# Tuning a nanobody against a DUF3243 protein

The target is a DUF3243 domain-containing protein from Bacilli.

Target sequence: MGLLQNWEQWTSFLGKQVSDAKESGMPNKMIEKAAVQIGEYLAKNVDPQNEQERVLSDLWSVAEKDEKQAIASCIMKLVQNKPQH

Starting nanobody, numbered sequentially: QVQLVESGGGLVQPGGSLRLSCVDSRSFLGVSLMNWYRQAPGKERELVAALLIGDIEVYADSVKGRFTISRDNAKNTVYLQMRDLKPEDTAVYYCNLRRSDSSGRSPWGQGTQVTVSS

Co-folded model of the target and the binder:
Amino acid sequence: MGLLQNWEQWTSFLGKQVSDAKESGMPNKMIEKAAVQIGEYLAKNVDPQNEQERVLSDLWSVAEKDEKQAIASCIMKLVQNKPQH
Amino acid sequence: QVQLVESGGGLVQPGGSLRLSCVDSRSFLGVSLMNWYRQAPGKERELVAALLIGDIEVYADSVKGRFTISRDNAKNTVYLQMRDLKPEDTAVYYCNLRRSDSSGRSPWGQGTQVTVSS
């Protein structure tokens, strides 16, 4: 899956997904729950393709539920703060 | 021509079930977000369920555990399975799709009426 091999492409893709969800009227709380579910799927089914993903995978593997929510929240903020006007 | 057609609504008693369908004339290839909304009289349209990339399901708290969103790509159809229906679920239900490009959102359809009453 080429999208996951490049951190910049991956975070840009996620940024669009978050933006589309917000424009559809999805509350941030609902988007965060989806982000946690995506993280769980990736942790179980997808090997990290780069150093950034490896670090996230390792953090996720030891995180409790609250910590997973915090990681997902930070990722959402990170991908939403990409340059755009 | 872009047209979403919702169907499957009706009159049902509390505790009953209905399955709503949403058919799009366009292929579901390139669809990144599939949503179900509802609008009760005098209220704003609210999101009740969504199906995201990777078939991740999200639900409003008011319907969690009772509604299930799903899709059948071969039929270009999105479903909303509703169980344990309550009078407060009475509304017109609409679907809407968002495509990978930002211009892929369809205009609202007519919706399908769901009425839950004893």
């Amino acid at each position: 899956m080429g999208l996951l091999q490049n951190w910049e492409q991956w975070t840009s893709f996620l940024g669009k997904q978050v933006s589309d969800a917000k424009e559809s009227g999805m509350p941030n709380k609902m988007i965060e729950k989806a982000a946690v579910q995506i993280g769980e799927y990736l942790a179980k089914n997808v090997d990290p393709q780069n150093e950034q993903e490896r670090v996230l995978s390792d953090l996720w593997s030891v995180a409790e539920k609250d910590e997973k929510q915090a990681i997902a929240s930070c990722i959402m903020k990170l991908v939403q703060n990409k340059p755009q006007h | 021509q872009v047209q979403l057609v919702e169907s499957g609504g009706g009159l049902v008693q509390p505790g009953g079930s209905l399955r709503l369908s949403c058919v799009d004339s366009r292929s579901f290839l390139g669809v990144s977000l599939m949503n179900w909304y509802r609008q009760a009289p005098g209220k704003e349209r609210e999101l009740v369920a969504a199906l995201l990339i990777g078939d991740i399901e999200v639900y409003a708290d008011s319907v969690k555990g009772r509604f299930t969103i799903s899709r059948d790509n071969a039929k270009n159809t999105v479903y909303l399975q509703m169980r344990d229906l309550k009078p407060e679920d009475t509304a017109v239900y609409y679907c809407n799709l968002r495509r990978s490009d930002s211009s892929g959102r369809s205009p609202w359809g007519q919706g399908t009426q769901v009425t839950v009453s004893s």

All structures and binding effects here come from computation, not from experiment.

## N35R + S100T + S102L

The binder's N35 grazes target S24 and M26, while its S100 and S102 brush target K16. With all three enlarged, the candidate scores far below the starting design. It has no reliable binding pose, so contacts cannot explain the drop.

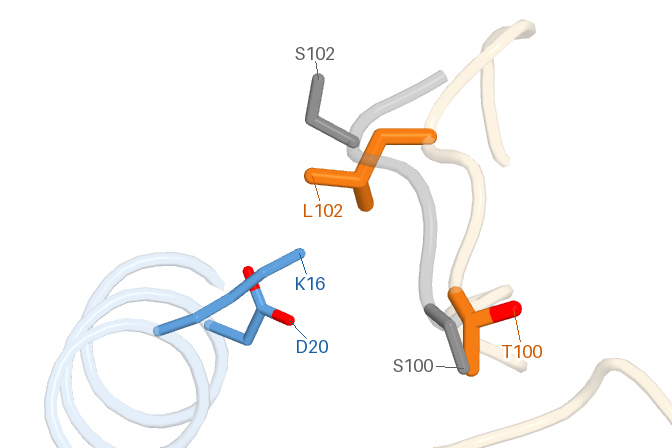
S102L and S100T overlaid on the earlier pose near target K16 and D20, with old side chains gray, new ones orange and target residues blue. In every panel, a dashed line is a polar contact in that particular model; the discussion ignores those that don't recur across predictions.

## E57L + V58I

Binder V58 rests against target M26 and M30, and E57 lightly touches target Q37. Predicted affinity falls sharply, and the pose becomes uncertain. Isoleucine may crowd the methionines, but its effect is inseparable from that of E57L.

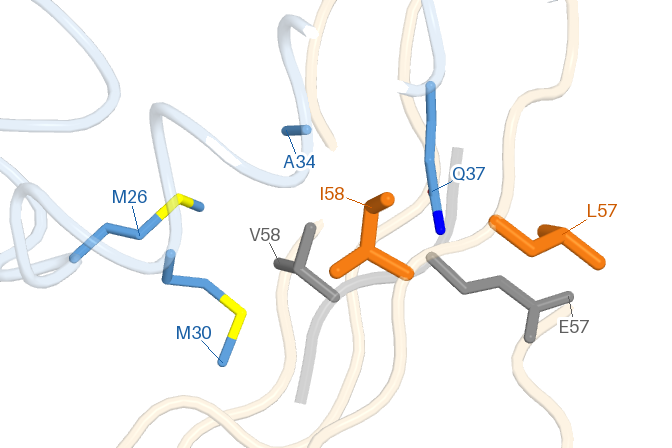
V58I and E57L beside target M26, M30, A34 and Q37.

## I53N + E57S + Y59W

In CDR2, I53 lies against target F13 and Q17, while E57 and Y59 skim target Q37 and M30, respectively. This candidate is predicted to bind worse and cannot be placed with confidence. A small, polar asparagine is plausibly a poor partner for the F13 ring.

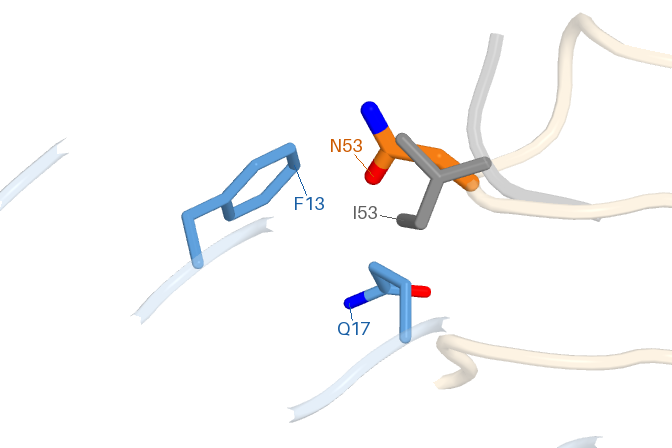
I53N with target F13 and Q17.

## L52Y + R98K + S102V

Binder R98 forms salt bridges with target D20 and E23. L52 only grazes target M26 and A34, as S102 does target K16. The combination is computed to be unfavorable. Lysine preserves the positive charge, but without a dependable pose the cause stays open.

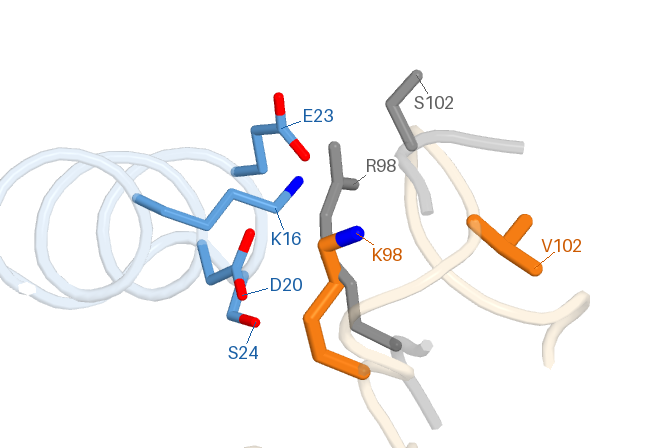
R98K and S102V near target K16, D20, E23 and S24.

## N35Y + L52I + S102E

All three original residues make marginal contacts: N35 with target S24 and M26, L52 with target M26 and A34, and S102 with target K16. The candidate is inferior by the score, and its placement is too uncertain to say why. The starting design remains the incumbent.

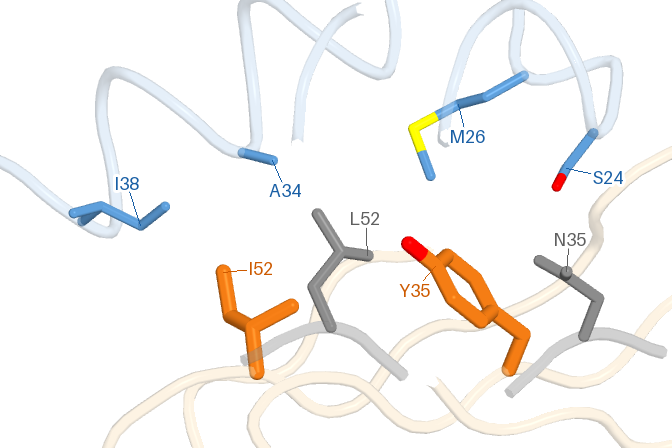
L52I and N35Y among target S24, M26, A34 and I38.

## L33I + I53F + R98K

L33, in CDR1, loosely meets target D20, A21, S24 and M26. I53 contacts target F13 and Q17, and R98 pairs with target D20 and E23. Predicted affinity rises sharply, making this the incumbent.

F53 keeps isoleucine's partners and adds target W10, L14 and I38, suggesting that the ring fills a hydrophobic patch. I33 settles against target D20 and A21, neighboring S32 gains a hydrogen bond to D20, and K98 retains the salt bridge to target E23. No single substitution can take the credit.

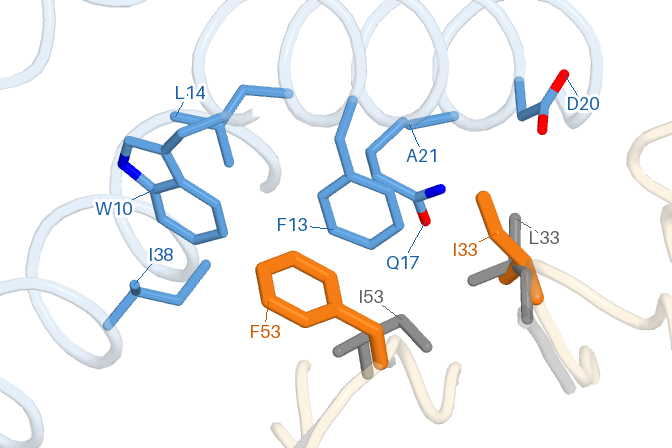
I53F and L33I with target W10, F13, L14, Q17, D20, A21 and I38.

## I33S + E57R

Binder I33 sits against target D20 and A21, and E57 has a backbone hydrogen bond with target Q37. The pair scores far below the incumbent. No trustworthy pose emerges, though serine probably offers too little nonpolar surface to replace isoleucine.

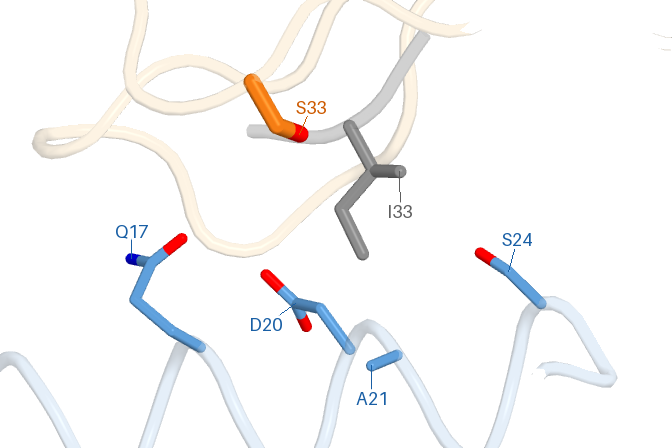
I33S near target Q17, D20, A21 and S24.

## Y59Q + R105L

Binder Y59 just reaches target M30, and R105 in CDR3 has no consistent partner. This candidate is superior by the score, and both substitutions carry forward.

Q59 stays peripheral, near target M30 and K33. L105 now leans on target S24, and adjacent G104 gains a backbone hydrogen bond to target E23, so the benefit may come from a better seated CDR3.

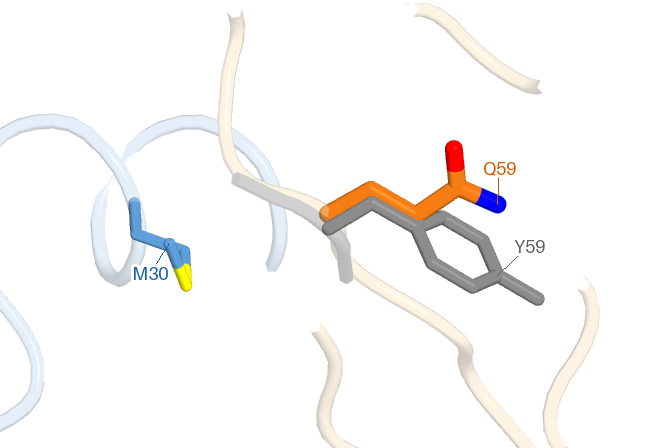
Y59Q beside target M30.

## S32K + A50G + G104L

The binder's S32 hydrogen-bonds to target Q17 and D20, A50 brushes target M26, and G104 makes the backbone bond to target E23. Replacing them is computed to be strongly unfavorable.

K32 gains a salt bridge to target D20, but those hydrogen bonds vanish, G50 and L104 make no lasting contact, and F53 loses target W10 and F13. A new charge pair apparently cannot repay so much lost fit.

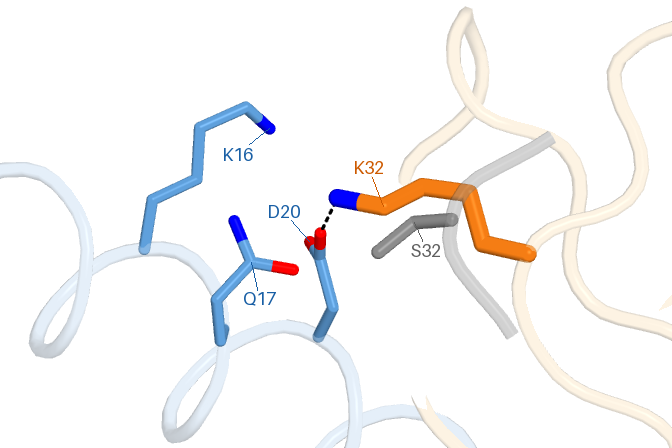
S32K with target K16, Q17 and D20.

## L52F + G54N + E57P

Within CDR2, L52 skims target M26 and A34, G54 has no stable contact, and E57 bonds through the backbone to target Q37. The candidate is predicted to bind better and becomes the incumbent.

F52 fits against target A21, M26 and A34, a nonpolar surface that seems to suit a ring. N54 touches and hydrogen-bonds to target Y41, which binder I56 now reaches too. P57 keeps the backbone bond and may stiffen the loop.

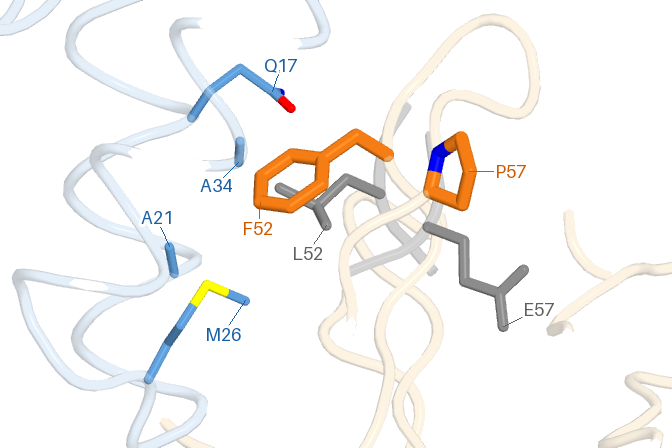
L52F and E57P near target Q17, A21, M26 and A34.

## F52Y + N54A

Binder F52 covers target A21, M26 and A34, while N54 engages target Y41. With tyrosine and alanine in their places, predicted affinity falls steeply. Y52 loses target A21, and A54 lets go of target Y41. The hydroxyl may be unwelcome on that nonpolar surface, although either substitution could be responsible.

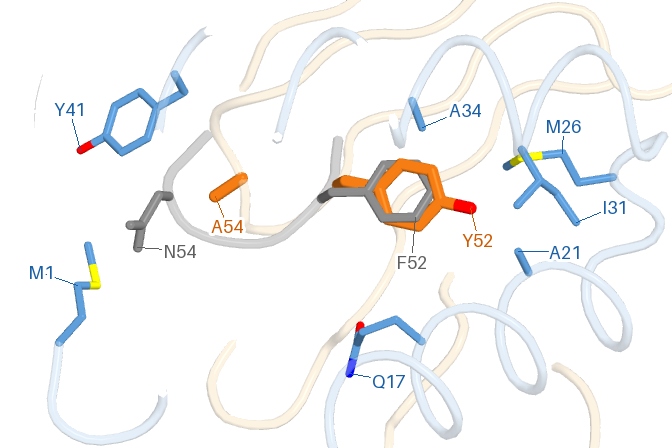
F52Y and N54A with target Q17, A21, M26, I31, A34 and Y41.

## F52L + P57T + K98R

F52 occupies the target's A21, M26 and A34 patch, P57 has its backbone bond to target Q37, and K98 now bridges both target D20 and E23. The result scores well below the incumbent.

T57 and R98 reproduce their predecessors' contacts, whereas L52 hardly reaches the patch, making the missing ring the likeliest cause. Hydrogen bonds from binder S32 to target Q17 and from binder N54 to target Y41 also disappear.

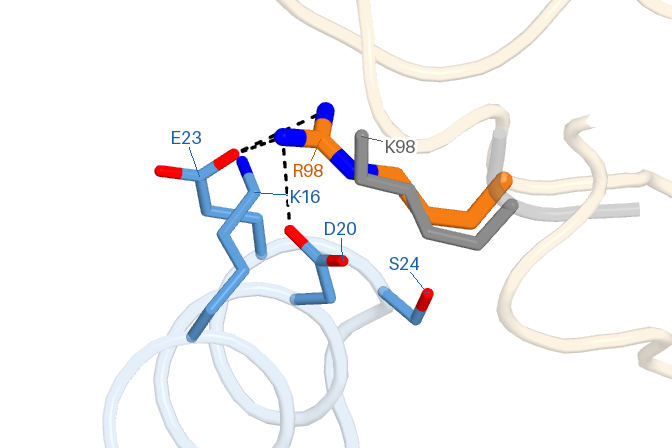
K98R among target K16, D20, E23 and S24.

## I33T + K98G

Binder I33 and K98 both contact target D20, with I33 also on target A21 and K98 on target E23. This candidate is predicted to bind much worse.

The pose shifts. T33 hydrogen-bonds to target Q17, but glycine forfeits the salt bridges and binder S32 loses its hydrogen bonds. The two original side chains probably help hold the nanobody in register along this helix.

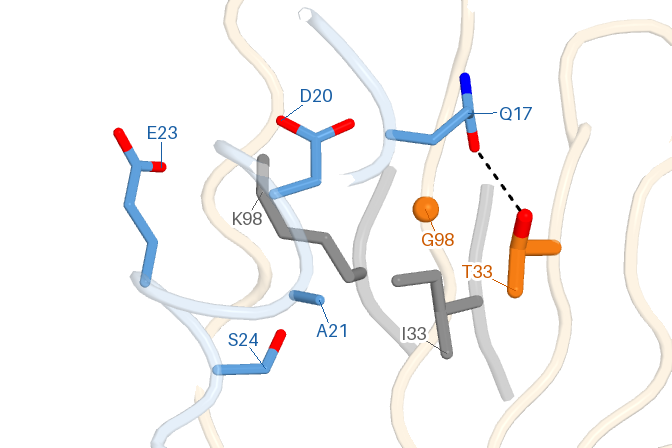
I33T and K98G beside target Q17, D20, A21, E23 and S24.

## I33L + I56V + S103N

I33 meets target D20 and A21, I56 spans target Q37, I38 and Y41, and S103 grazes target E23. These modest substitutions are computed to be unfavorable.

V56 and N103 keep the same partners, but L33 loses target D20, and the hydrogen bonds to target Q17 and Y41 drop out. Since leucine and isoleucine are isomers, side-chain shape may matter at position 33.

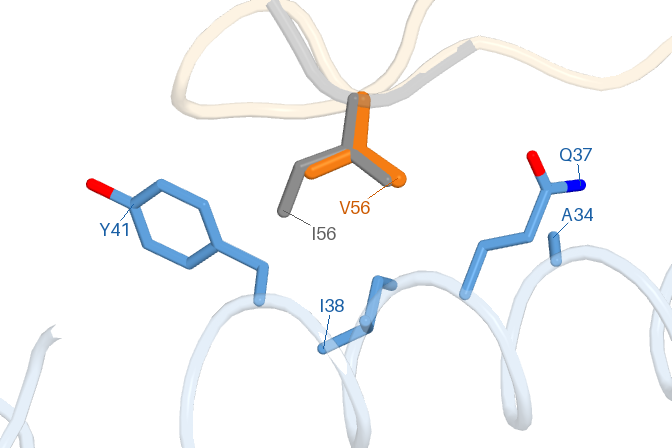
I56V with target A34, Q37, I38 and Y41.

## A50F + N54I

Binder A50 sits at the edge of target M26 and M30, and N54 hydrogen-bonds to target Y41. The candidate is markedly inferior by the score.

F50 does contact target M26, M30 and A34, yet F52 loses target A21 and I54 misses target Y41. Hydrogen bonds from binder S32 and N35 to target Q17 and S24 also go. The added ring may displace neighbors that already fit.

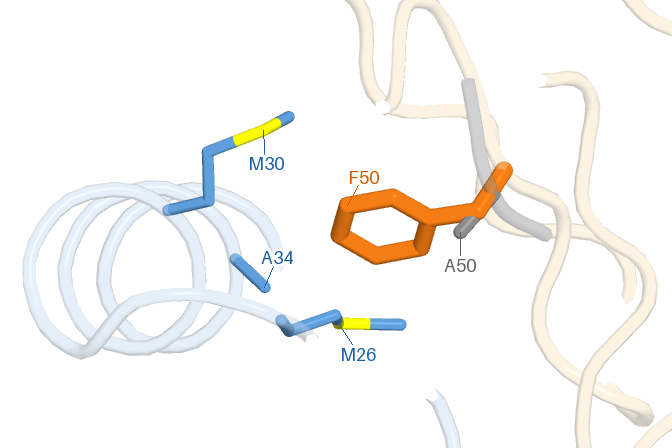
A50F near target M26, M30 and A34.

## I33L + F52L + N54A

I33 rests on target D20 and A21, F52 on target A21, M26 and A34, and N54 on target Y41. Predicted affinity falls by a wide margin.

L33 keeps both partners this time, but L52 holds only target A34, and both A54 and I56 lose target Y41. Thinner CDR2 packing is the more likely explanation.

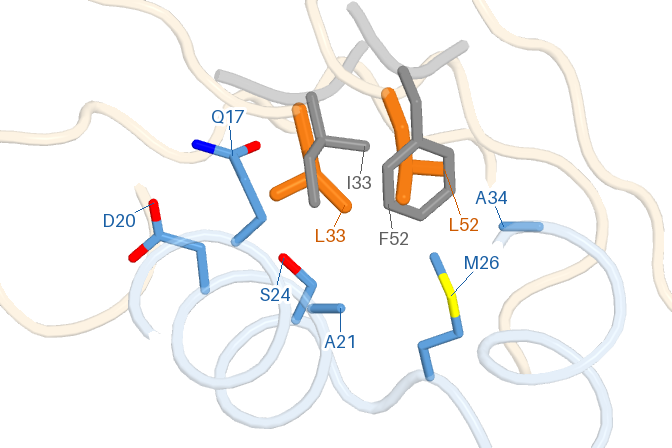
I33L and F52L with target Q17, D20, A21, S24, M26 and A34.

## S32R + F53Y + N54D

S32 hydrogen-bonds to target Q17 and D20, F53 nestles among target W10, F13, Q17 and I38, and N54 meets target Y41. This trio scores far below the incumbent.

R32 keeps the bond to target Q17 and forms a salt bridge with D20, but neither Y53 nor D54 maintains contact. Burying a hydroxyl or a charge costs favorable interactions with water, which may explain their disengagement.

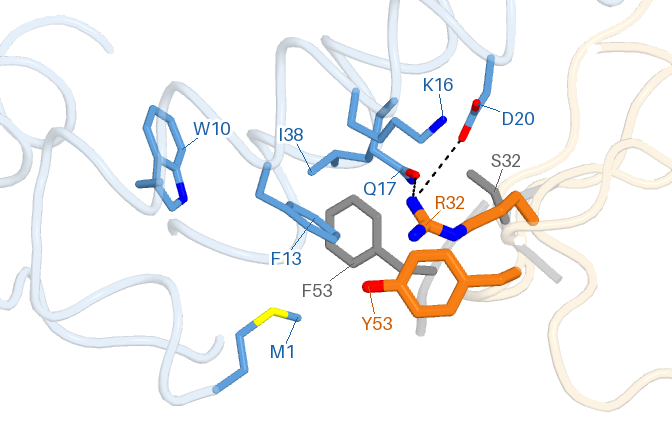
S32R and F53Y near target W10, F13, K16, Q17, D20 and I38.

## N54W + I56F

Binder N54 and I56 share target Y41, and I56 also touches target Q37 and I38. With two aromatic replacements, predicted affinity is essentially unchanged, so the incumbent stays.

W54 lies against target Y41 without a hydrogen bond, F56 keeps isoleucine's partners, and F53 picks up target L14. Extra nonpolar contact may offset the missing bond.

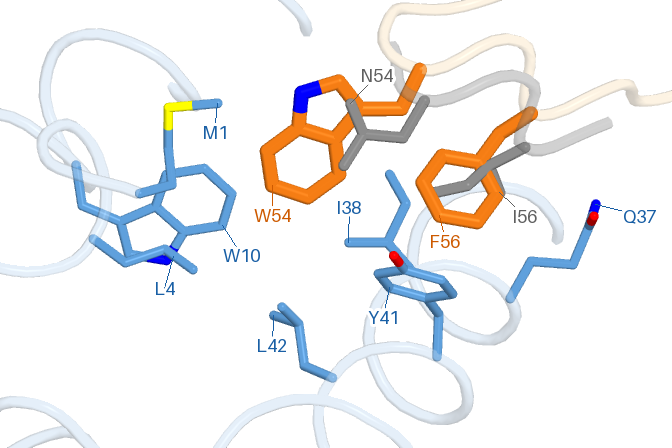
I56F and N54W among target L4, W10, Q37, I38, Y41 and L42.

## What this target wants from a binder

The best design carries L33I + L52F + I53F + G54N + E57P + Y59Q + R98K + R105L. It is predicted to bind far better than the start, with a confidently modelled interface.

Final sequence: QVQLVESGGGLVQPGGSLRLSCVDSRSFLGVSIMNWYRQAPGKERELVAALFFNDIPVQADSVKGRFTISRDNAKNTVYLQMRDLKPEDTAVYYCNLKRSDSSGLSPWGQGTQVTVSS

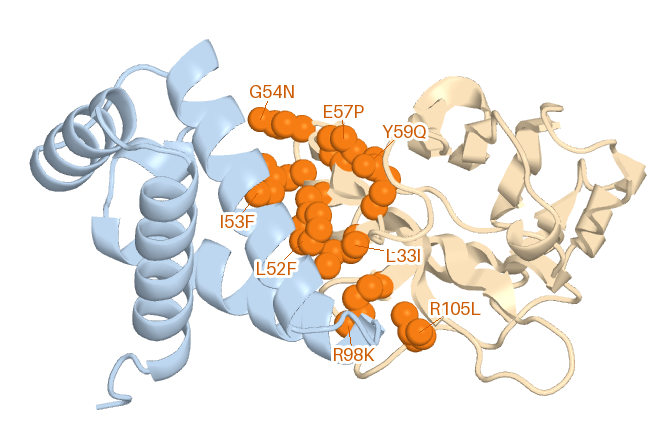
The final complex, with the target pale blue, the binder pale orange and side chains that differ from the start as orange spheres.

The predictions favor a hydrophobic CDR2, with phenylalanine at 52 against target A21, M26 and A34, and another at 53 against target W10, F13, Q17 and I38. Position 54 does best when it engages target Y41, as asparagine does, or tryptophan alongside F56. Nonpolar binder residues 47, 56 and 58 extend the packing over the target's methionines and its Q37 to Y41 stretch.

Along the target's Q17 to S24 stretch, they favor a small hydrogen-bonding serine at 32, isoleucine at 33, a positive charge at 98 facing target D20 and E23, and glycine and leucine at 104 and 105. Binder N35 and Y37 add hydrogen bonds to target S24, and binder D61 pairs with target K33.

The predictions disfavor candidates with tyrosine at 52 or 53, long cationic side chains at 32, small polar ones at 33, a bulky ring at 50 or glycine at 98. Because the substitutions all come in groups, these preferences are inferences, but they share a theme: a new contact seldom pays when established ones are lost with it.